# Shaping an antibody Fv against a DUF3293 protein

The site on this DUF3293 domain-containing protein from Pontibacter lucknowensis posed a mixed chemical problem. Its helices and loops set hydrophobic side chains among acids and amides, and burying a polar group is costly unless something replaces its hydrogen bonds to water.

Target sequence: MQTDYSFTNDSQAITIRLDQNNPDLLAYLQQESITSWAYITAWNPLSFPQTEEYNHSQQQILREQLKDYKVFEGEGKGRDGKWPAEASYFIAGISRDKACEIGLDFGQTAILVSSESLEPELVILHPPSVENNNF

Starting Fv: VH: QVQLVQSGAEVKKPGESLKISCKGSGYNFEFYQIGWVRQKPGKGLEWVGIIQPFVGFTRYSPSFQGLVTFSADKSSSTAYLQWSSLQASDTAIYYCARPRGKGGIGGYAVWGQGTTVTVSS VL: QSVLTQPPSASGTPGQRVTISCSGGSSNIGVYNVNWYQQLPATAPKLLIYNNNFRPSGVSDRFSGSKSGTSASLAISGLQSVDEADYFCAADDFTIRAYLFGGGTKLTVL

Co-folded model of the target and the binder:
């Protein structure tokens, strides 16, 4: 399953994909002089479904932890359209180490971080006990 | 450094109300769940439920739904477990515990010392 | 029926290896990670193993955990008298939306 990682900045929606180049993302990053970024959700820790009420509460906690960053709202969604989107954040200027620390703390199976080329890199933080390839 | 400190032992009669406390320190209290765990004399551990203080989210074990109420005071970093009408069968030690991660994962890494509640006529 | 089943007791002599089993189902251990707790007499429980096989800081490497299918196992190598305690497995269950503890295993060191 392939995932679209989208966010809306002040002027456009941007979709990030692991299996291709991301020219709209890179243009945005260059325009804004962003040299590091991450894409993180607090939904469904360890990739196990939770209620929307639970996921919303955890997402609010994550947002508070990100209060000092420039953050845009987004959603991660499978391209097959069969599963509900997961509310997510695009975070400008966050370091890889800090992003991984946050993802670990919120029990996220994987997060996206910027590579040295600023293209997305998938980082596995909590390998699932059952194979789950939603990322 | 991270600690959960619970209120002292209680001796009560059936029908009385009770509110016991769990004060967290050494971490940002409002961003972690607090779990409540019961242990009757000579028995195993029973999960009572959780509260998430930041938004006030609660989830109760089906066995405890309607029997207890959780609350939290973010300004004092204190979680509470309360009964409106105690029964003799509520006699137990009650622990509060905090999960390892903010996502509620990694098991309960920090435990209070327990509050002994004795309900007898 | 969502239940985590442990043997009620286990025993060994100093230096032996002992295992404690935990049997669950598809709505709990089958999909969620297993945690293990140690409870020494008259004390609060202590997290011993989390997420199937990780040890918190300060827990001896004599303790190890594993999970396969709907079952989990705690192993204690080089058994010591200080290991005499109750041991509980635990996991979330999505059917009843609760955190389950196993019934506990009383470990005796002879």
């Amino acid at each position: 399953m392939q995932t679209d990682y989208s966010f809306t900045n002040d002027s456009q929606a941007i979709t990030i994909r692991l299996d291709q180049n991301n020219p709209d993302l890179l243009a945005y990053l260059q325009q804004e002089s962003i040299t590091s970024w991450a894409y993180i959700t607090a939904w469904n820790p360890l990739s196990f479904p939770q209620t929307e009420e639970y996921n919303h509460s955890q997402q609010q906690i994550l947002r508070e932890q990100l209060k000092d960053y420039k953050v845009f709202e987004g959603e991660g969604k499978g391209r097959d359209g069969k599963w509900p989107a997961e509310a997510s954040y695009f975070i400008a200027g966050i370091s890889r180490d800090k992003a991984c620390e946050i993802g670990l703390d919120f029990g996220q199976t994987a997060i996206l971080v910027s590579s040295e080329s600023l293209e997305p890199e998938l980082v596995i933080l909590h390998p699932p006990s059952v194979e789950n390839n939603n990322f | 450094q991270v600690q959960l400190v619970q209120s002292g032992a209680e001796v009560k009669k059936p029908g009385e109300s009770l509110k016991i406390s769990c004060k967290g320190s050494g971490y940002n209290f409002e961003f972690y769940q607090i779990g409540w765990v019961r242990q009757k004399p000579g028995k195993g551990l029973e999960w009572v439920g959780i509260i998430q203080p930041f938004v006030g989210f609660t989830r109760y074990s089906p066995s405890f739904q309607g029997l207890v109420t959780f609350s939290a005071d973010k300004s004092s970093s204190t979680a509470y477990l309360q009964w409106s009408s105690l029964q003799a069968s509520d006699t137990a030690i009650y622990y509060c515990a905090r999960p390892r991660g903010k996502g509620g994962i990694g098991g309960y890494a920090v435990w209070g010392q327990g509050t002994t509640v004795t309900v007898s006529s | 029926q969502s239940v985590l089943t442990q043997p009620p007791s286990a025993s060994g002599t100093p230096g032996q290896r002992v295992t404690i089993s935990c049997s669950g189902g598809s709505s709990n251990i089958g999909v969620y990670n297993v945690n293990w707790y140690q409870q020494l007499p008259a004390t609060a429980p202590k997290l011993l193993i989390y997420n199937n096989n990780f040890r918190p800081s300060g827990v001896s490497d004599r303790f190890s955990g594993s999970k396969s299918g709907t079952s989990a196992s705690l192993a204690i190598s080089g058994l010591q008298s200080v290991d005499e305690a109750d041991y509980f497995c635990a996991a979330d269950d999505f059917t009843i939306r609760a955190y389950l503890f196993g019934g506990g295993t009383k470990l005796t060191v002879l």

Every structure and outcome described here was computed, not measured. H: and L: mark the antibody's heavy and light chains, unprefixed residues belong to the target, and numbering is sequential along each chain. Each design was built from and compared with the best so far, called the working design.

## H:Ile105Gly, L:Val31Ile and L:Tyr32Phe

The predicted effect of these changes on binding, judged against the starting Fv, was an improvement, and they were kept. In CDR-L1, L:Ile31 and L:Phe32 lay against Phe48 as their predecessors had, perhaps offering its ring a more hydrophobic partner. In CDR-H3, glycine gave up the isoleucine's contacts with Leu46 and Gly107, so the contacts alone did not explain the gain.

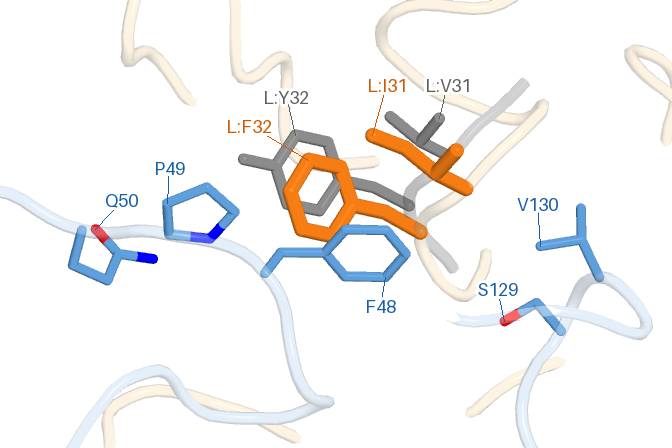
L:Val31Ile and L:Tyr32Phe near Phe48 and Ser129, with old side chains gray, new ones orange and target residues blue. In every panel, a dashed line is a polar contact in that particular model; the discussion ignores those that don't recur across predictions.

## H:Phe57Tyr and H:Gly101Arg

With this pair, the complex was expected to form far less readily. H:Phe57 had rested against Glu53 and Tyr54, while H:Gly101 grazed Asp105. The variant could not be placed reliably, leaving open whether the added hydroxyl or the bulky arginine was responsible.

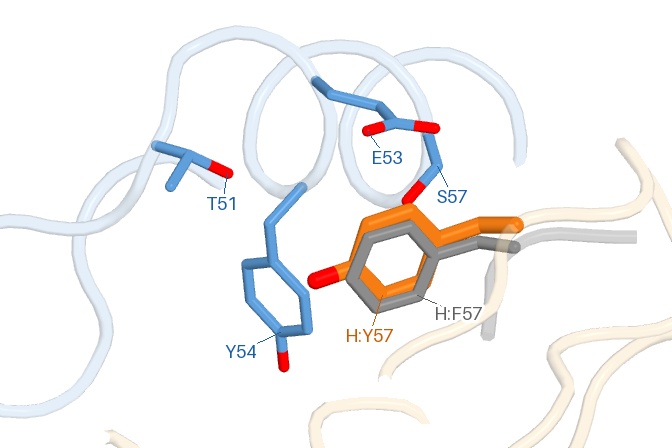
H:Phe57Tyr beside Glu53 and Tyr54.

## L:Phe32Tyr and L:Asn33Tyr

Modelling suggested that these tyrosines might render the Fv less potent at binding. L:Tyr32 kept Phe48 and reached Leu46, while L:Tyr33 traded the asparagine's hydrogen bond to Ser129 for packing against Leu46 and His126. Elsewhere, H:Gln52 gained a hydrogen bond to Ser57, and the H:Lys102 backbone lost one to Asp105. The new contacts apparently did not repay those lost.

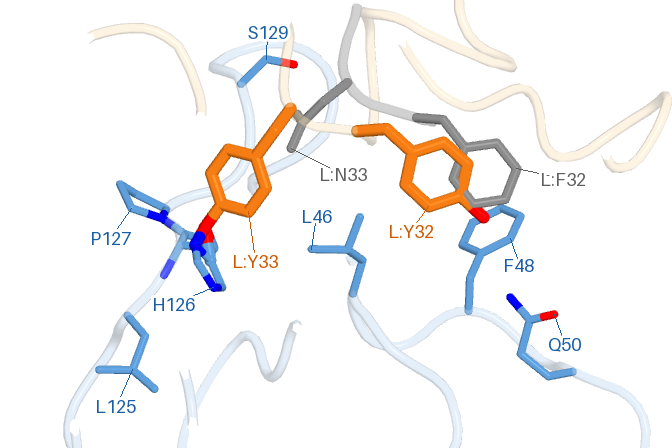
L:Phe32Tyr and L:Asn33Tyr with Leu46, Phe48, His126 and Ser129.

## H:Gly101Ser, H:Gly103Leu and L:Phe32His

According to the prediction, this variant bound far worse than the working design, with no dependable binding geometry. H:Gly101 had brushed Asp105, the H:Gly103 backbone had hydrogen-bonded to Tyr54 and Asp105, and L:Phe32 had met Phe48. Leucine may have obstructed that close backbone approach, though its effect was not isolated.

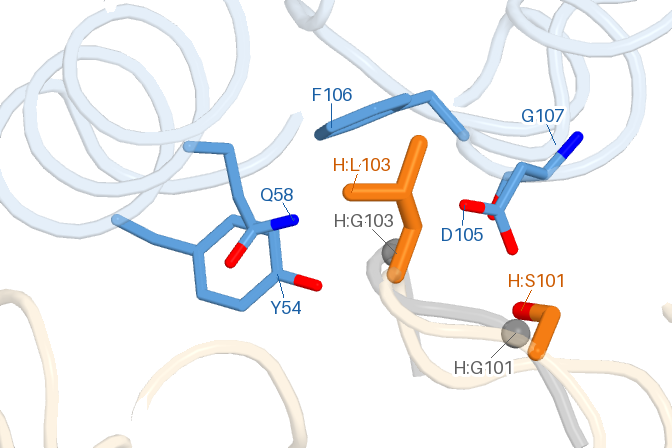
H:Gly103Leu and H:Gly101Ser laid onto the earlier design's pose, near Tyr54 and Asp105.

## H:Phe54Asn and H:Gly103Leu

Relative to the working design, this pair seemed to strongly disfavor complex formation, and no trustworthy model of the complex emerged. The same leucine now came with the loss of a CDR-H2 ring that had covered Gln60, Ile61 and Glu64, a surface that small, polar asparagine would probably cover poorly.

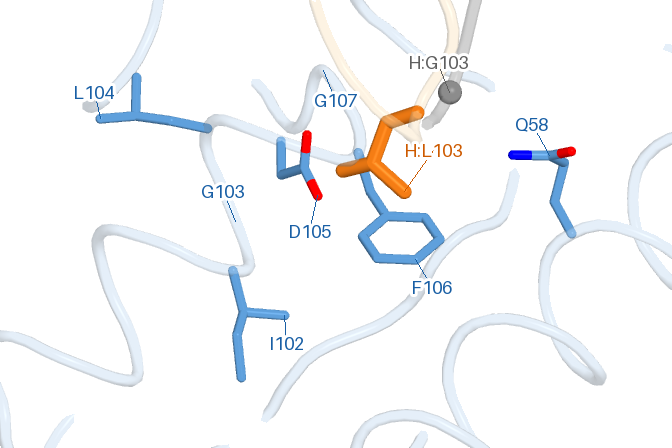
H:Gly103Leu laid onto the earlier design's pose, near Gln58, Asp105 and Phe106.

## H:Tyr32Lys, L:Ile31Tyr and L:Arg97Ser

The computed effect of these changes was a large reduction in binding. H:Tyr32 had only skimmed Asp105, L:Ile31 had leaned on Phe48, and L:Arg97 had hydrogen-bonded to the Pro49 backbone. Serine may have been too short for that bond, but the variant's placement was too uncertain to tell.

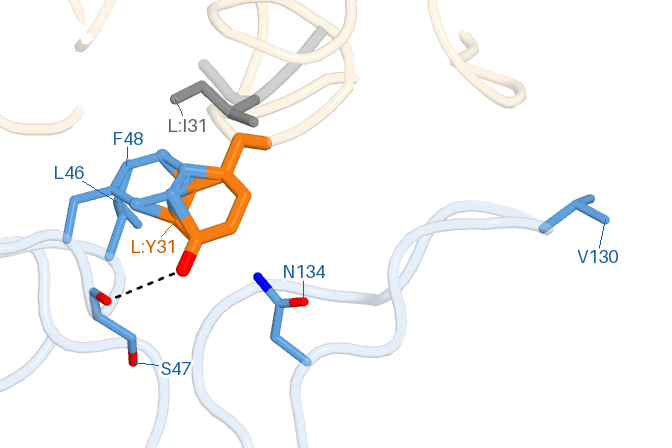
L:Ile31Tyr near Leu46, Phe48 and Val130.

## H:Gln33Trp, H:Arg100Asn and L:Ile31Leu

After these changes, the complex was predicted to form much less readily, and its arrangement was unresolved. H:Gln33 had hydrogen-bonded to Tyr54, H:Arg100 had lightly touched Asp105, and L:Ile31 had contacted Phe48. Tryptophan's bulk and the loss of positive charge near an acid were both plausible causes.

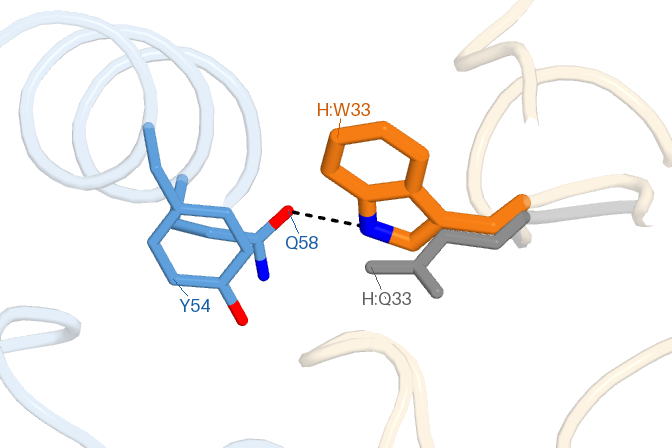
H:Gln33Trp with Tyr54 and Gln58.

## H:Gln52Tyr

In the model, H:Gln52Tyr alone appeared to make the Fv a far less potent binder. Glutamine had sat against Ile61, whereas the tyrosine variant found no convincing fit. A rigid ring probably needed more room than this CDR-H2 position offered.

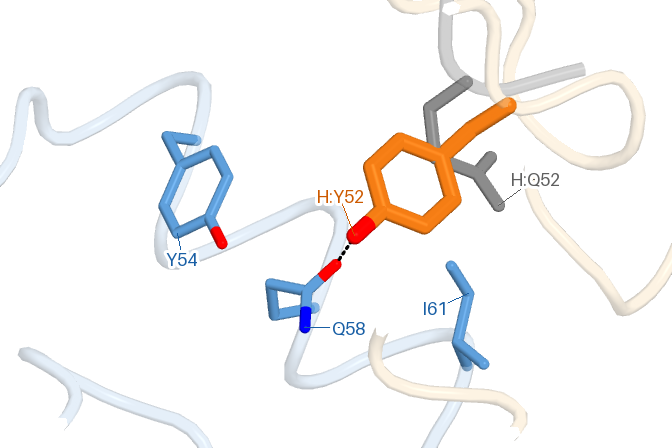
H:Gln52Tyr near Tyr54, Gln58 and Ile61.

## H:Gln52His and H:Lys102Arg

This variant was predicted to bind far worse, and its position on the target was uncertain. H:Lys102 had formed a salt bridge with Asp105, contacted Phe106 and hydrogen-bonded to Gln65, while its backbone bonded to Gln58 and Asp105. Arginine preserved the charge but perhaps not the fit. Alternatively, histidine may have repeated the problem of a ring beside Ile61.

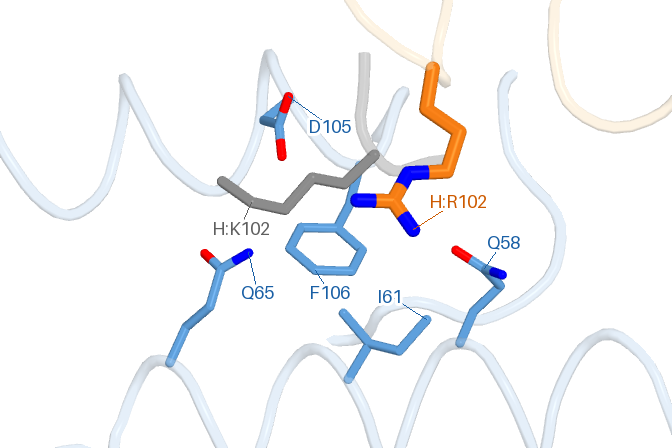
H:Lys102Arg among Gln58, Gln65, Asp105 and Phe106.

## H:Tyr32Arg, H:Gly103Lys and L:Gly30Phe

Together, these changes seemed to weigh heavily against complex formation in the prediction, which gave no reliable structure. H:Tyr32 and L:Gly30 had made only glancing contact with Asp105 and Val130, respectively. Crowding at the closely held H:Gly103 was again a possible cause, despite lysine's charge complementing Asp105.

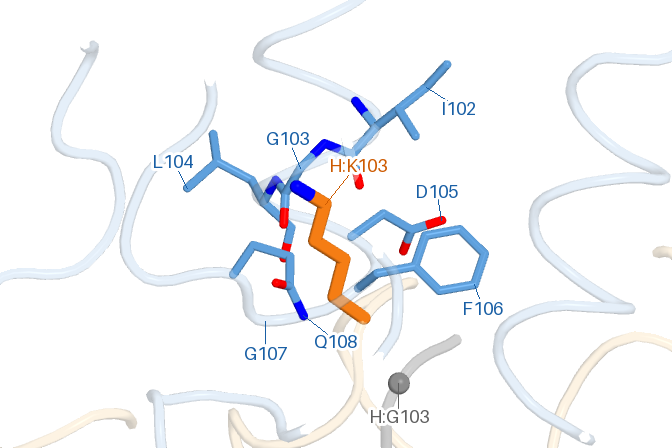
H:Gly103Lys laid onto the earlier design's pose, near Asp105, Phe106 and Gly107.

## H:Gln33Phe

Judged against the working design, the predicted effect of H:Gln33Phe was improved binding, and it was carried forward. The ring replaced a hydrogen bond to Tyr54 with packing against Tyr54 and Gln58, suggesting that a flat, nonpolar face suited this helix.

The Fv also shifted. H:Gln52 gained a hydrogen bond to Ser57, which H:Phe54 now touched too, while H:Lys102 reached Ile61 but lost its backbone bonds to Gln58 and Asp105.

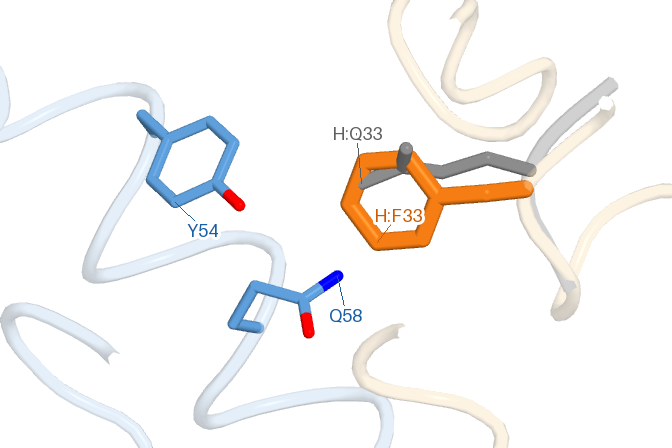
H:Gln33Phe with Tyr54 and Gln58.

## L:Gly30Ile and L:Phe32Tyr

With these changes, the complex was expected to form more readily, and both were retained. L:Gly30 had scarcely reached Pro128, whereas L:Ile30 formed a main-chain hydrogen bond with Ser129. L:Tyr32 gave up the phenylalanine's contacts with Phe48 and His126 but stayed against Leu46 and hydrogen-bonded to its backbone. This tyrosine had earlier been part of a losing pair, so its value may have depended on its neighbors.

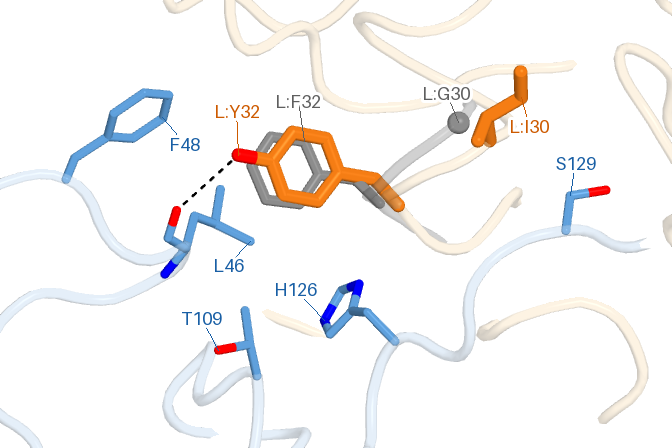
L:Phe32Tyr and L:Gly30Ile near Leu46, Phe48, His126 and Ser129.

## H:Gly103Asp

The calculation suggested that H:Gly103Asp might leave the Fv far less potent at binding. Glycine had shared a backbone hydrogen bond with Asp105, and the variant had no credible placement. This change isolated the position. Charge repulsion may have contributed, but the losses with designs carrying leucine or lysine pointed to a general need for glycine's small size or flexibility.

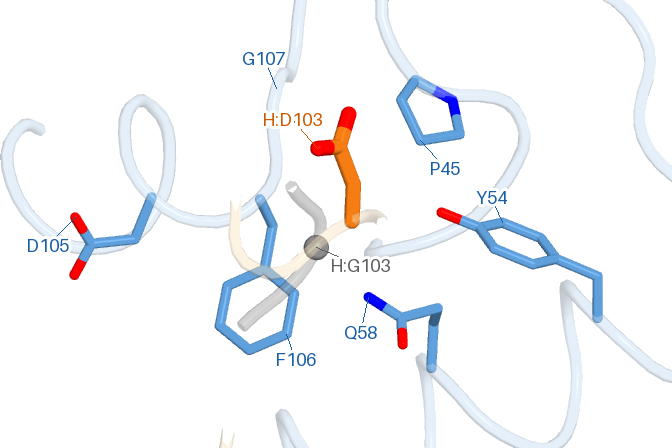
H:Gly103Asp near Tyr54, Gln58 and Asp105.

## H:Lys102Pro and H:Gly105Phe

According to the prediction, this variant bound better, and it became the working design. H:Phe105 kept glycine's backbone bond with Asp105 and spread across Pro45, Leu46, Asp105, Phe106 and Gly107. H:Pro102 met Ile61 and Gln65, where lysine had met Ile61 and Phe106.

H:Gln52 regained Ile61, and the H:Gly103 backbone switched from the main chain of Asp105 to the side chains of Gln58 and Asp105. H:Arg100 lost its salt bridges to Glu101 and Asp105. Broader packing, a stiffer loop or both may have outweighed that loss.

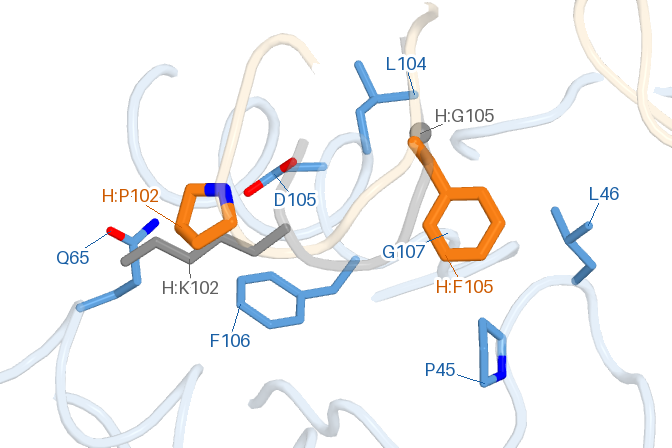
H:Gly105Phe and H:Lys102Pro with Pro45, Leu46, Gln65 and Asp105.

## H:Phe54Met and H:Pro102Tyr

Relative to the working design, this pair seemed to disfavor the modelled complex. Methionine kept Gln60 and Ile61 but lost Ser57. Tyrosine added contacts with Glu64 and Phe106 and a backbone bond to Asp105, while H:Gly104 lost such a bond. The additions perhaps could not replace phenylalanine's flat face or proline's rigidity.

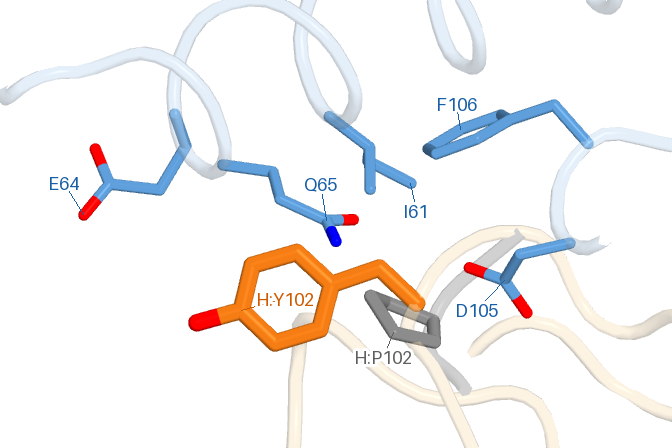
H:Pro102Tyr among Ile61, Glu64, Gln65 and Phe106.

## H:Phe33Tyr, H:Gly101Tyr and L:Ile30Glu

The predicted effect of these changes was a large drop in binding, with the Fv sitting differently. H:Tyr33 stayed against Tyr54 but exchanged packing for a hydrogen bond at Gln58. H:Tyr101 met His126, whereas glycine had grazed Asp105, and neither L:Ile30 nor L:Glu30 held a lasting contact. Added bulk in CDR-H3 may have forced the rearrangement.

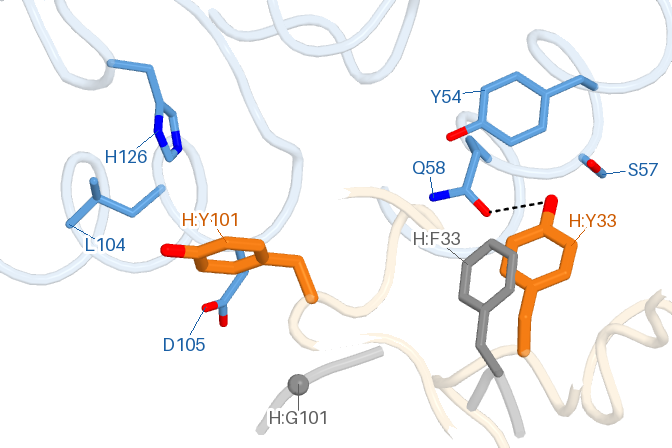
H:Phe33Tyr and H:Gly101Tyr with Tyr54, Gln58, Asp105 and His126.

## L:Phe94Asn

With L:Phe94Asn, the complex was predicted to form about as readily, and the change was not kept. Both side chains lay against Phe48, and a shift brought L:Phe54 onto Phe135. Either the CDR-L3 ring was dispensable or the new contact compensated.

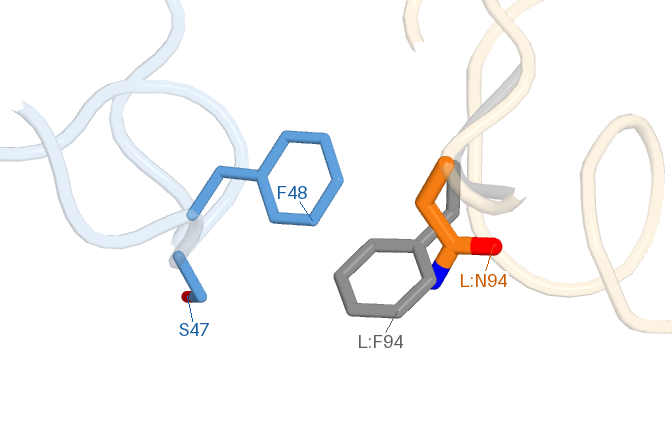
L:Phe94Asn beside Ser47 and Phe48.

## The final design and what the target wanted

The best design carried H:Gln33Phe, H:Lys102Pro, H:Ile105Phe, L:Gly30Ile and L:Val31Ile, with L:Tyr32 restored. It was predicted to bind far better than the starting Fv, through a confidently modelled interface.

Final Fv: VH: QVQLVQSGAEVKKPGESLKISCKGSGYNFEFYFIGWVRQKPGKGLEWVGIIQPFVGFTRYSPSFQGLVTFSADKSSSTAYLQWSSLQASDTAIYYCARPRGPGGFGGYAVWGQGTTVTVSS VL: QSVLTQPPSASGTPGQRVTISCSGGSSNIIIYNVNWYQQLPATAPKLLIYNNNFRPSGVSDRFSGSKSGTSASLAISGLQSVDEADYFCAADDFTIRAYLFGGGTKLTVL

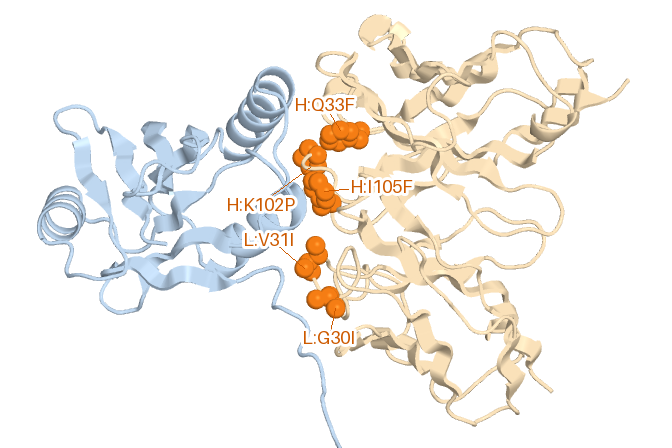
The whole final complex, with the target pale blue, the Fv pale orange and side chains that differ from the start as orange spheres.

The predictions favored phenylalanines at H:31, H:33, H:54 and H:57 along the helical face from Tyr54 to Glu64, with slender H:Gln52 hydrogen-bonding to Ser57 and Gln58. In CDR-H3, they favored proline at H:102 together with phenylalanine at H:105, flanking glycines whose backbones engaged Asp105. On the light chain, the preferred design set L:Tyr32 against Leu46, polar L:Asn33 against His126, and L:Phe94 and L:Arg97 against Phe48, with asparagine tolerated at L:94.

The clearest things to avoid were replacing H:Gly103 and putting a ring at H:52. Designs that enlarged H:Gly101 also fared badly, though always alongside other changes. Overall, predicted binding favored aromatic cover around a closely approaching backbone, even at the cost of salt bridges.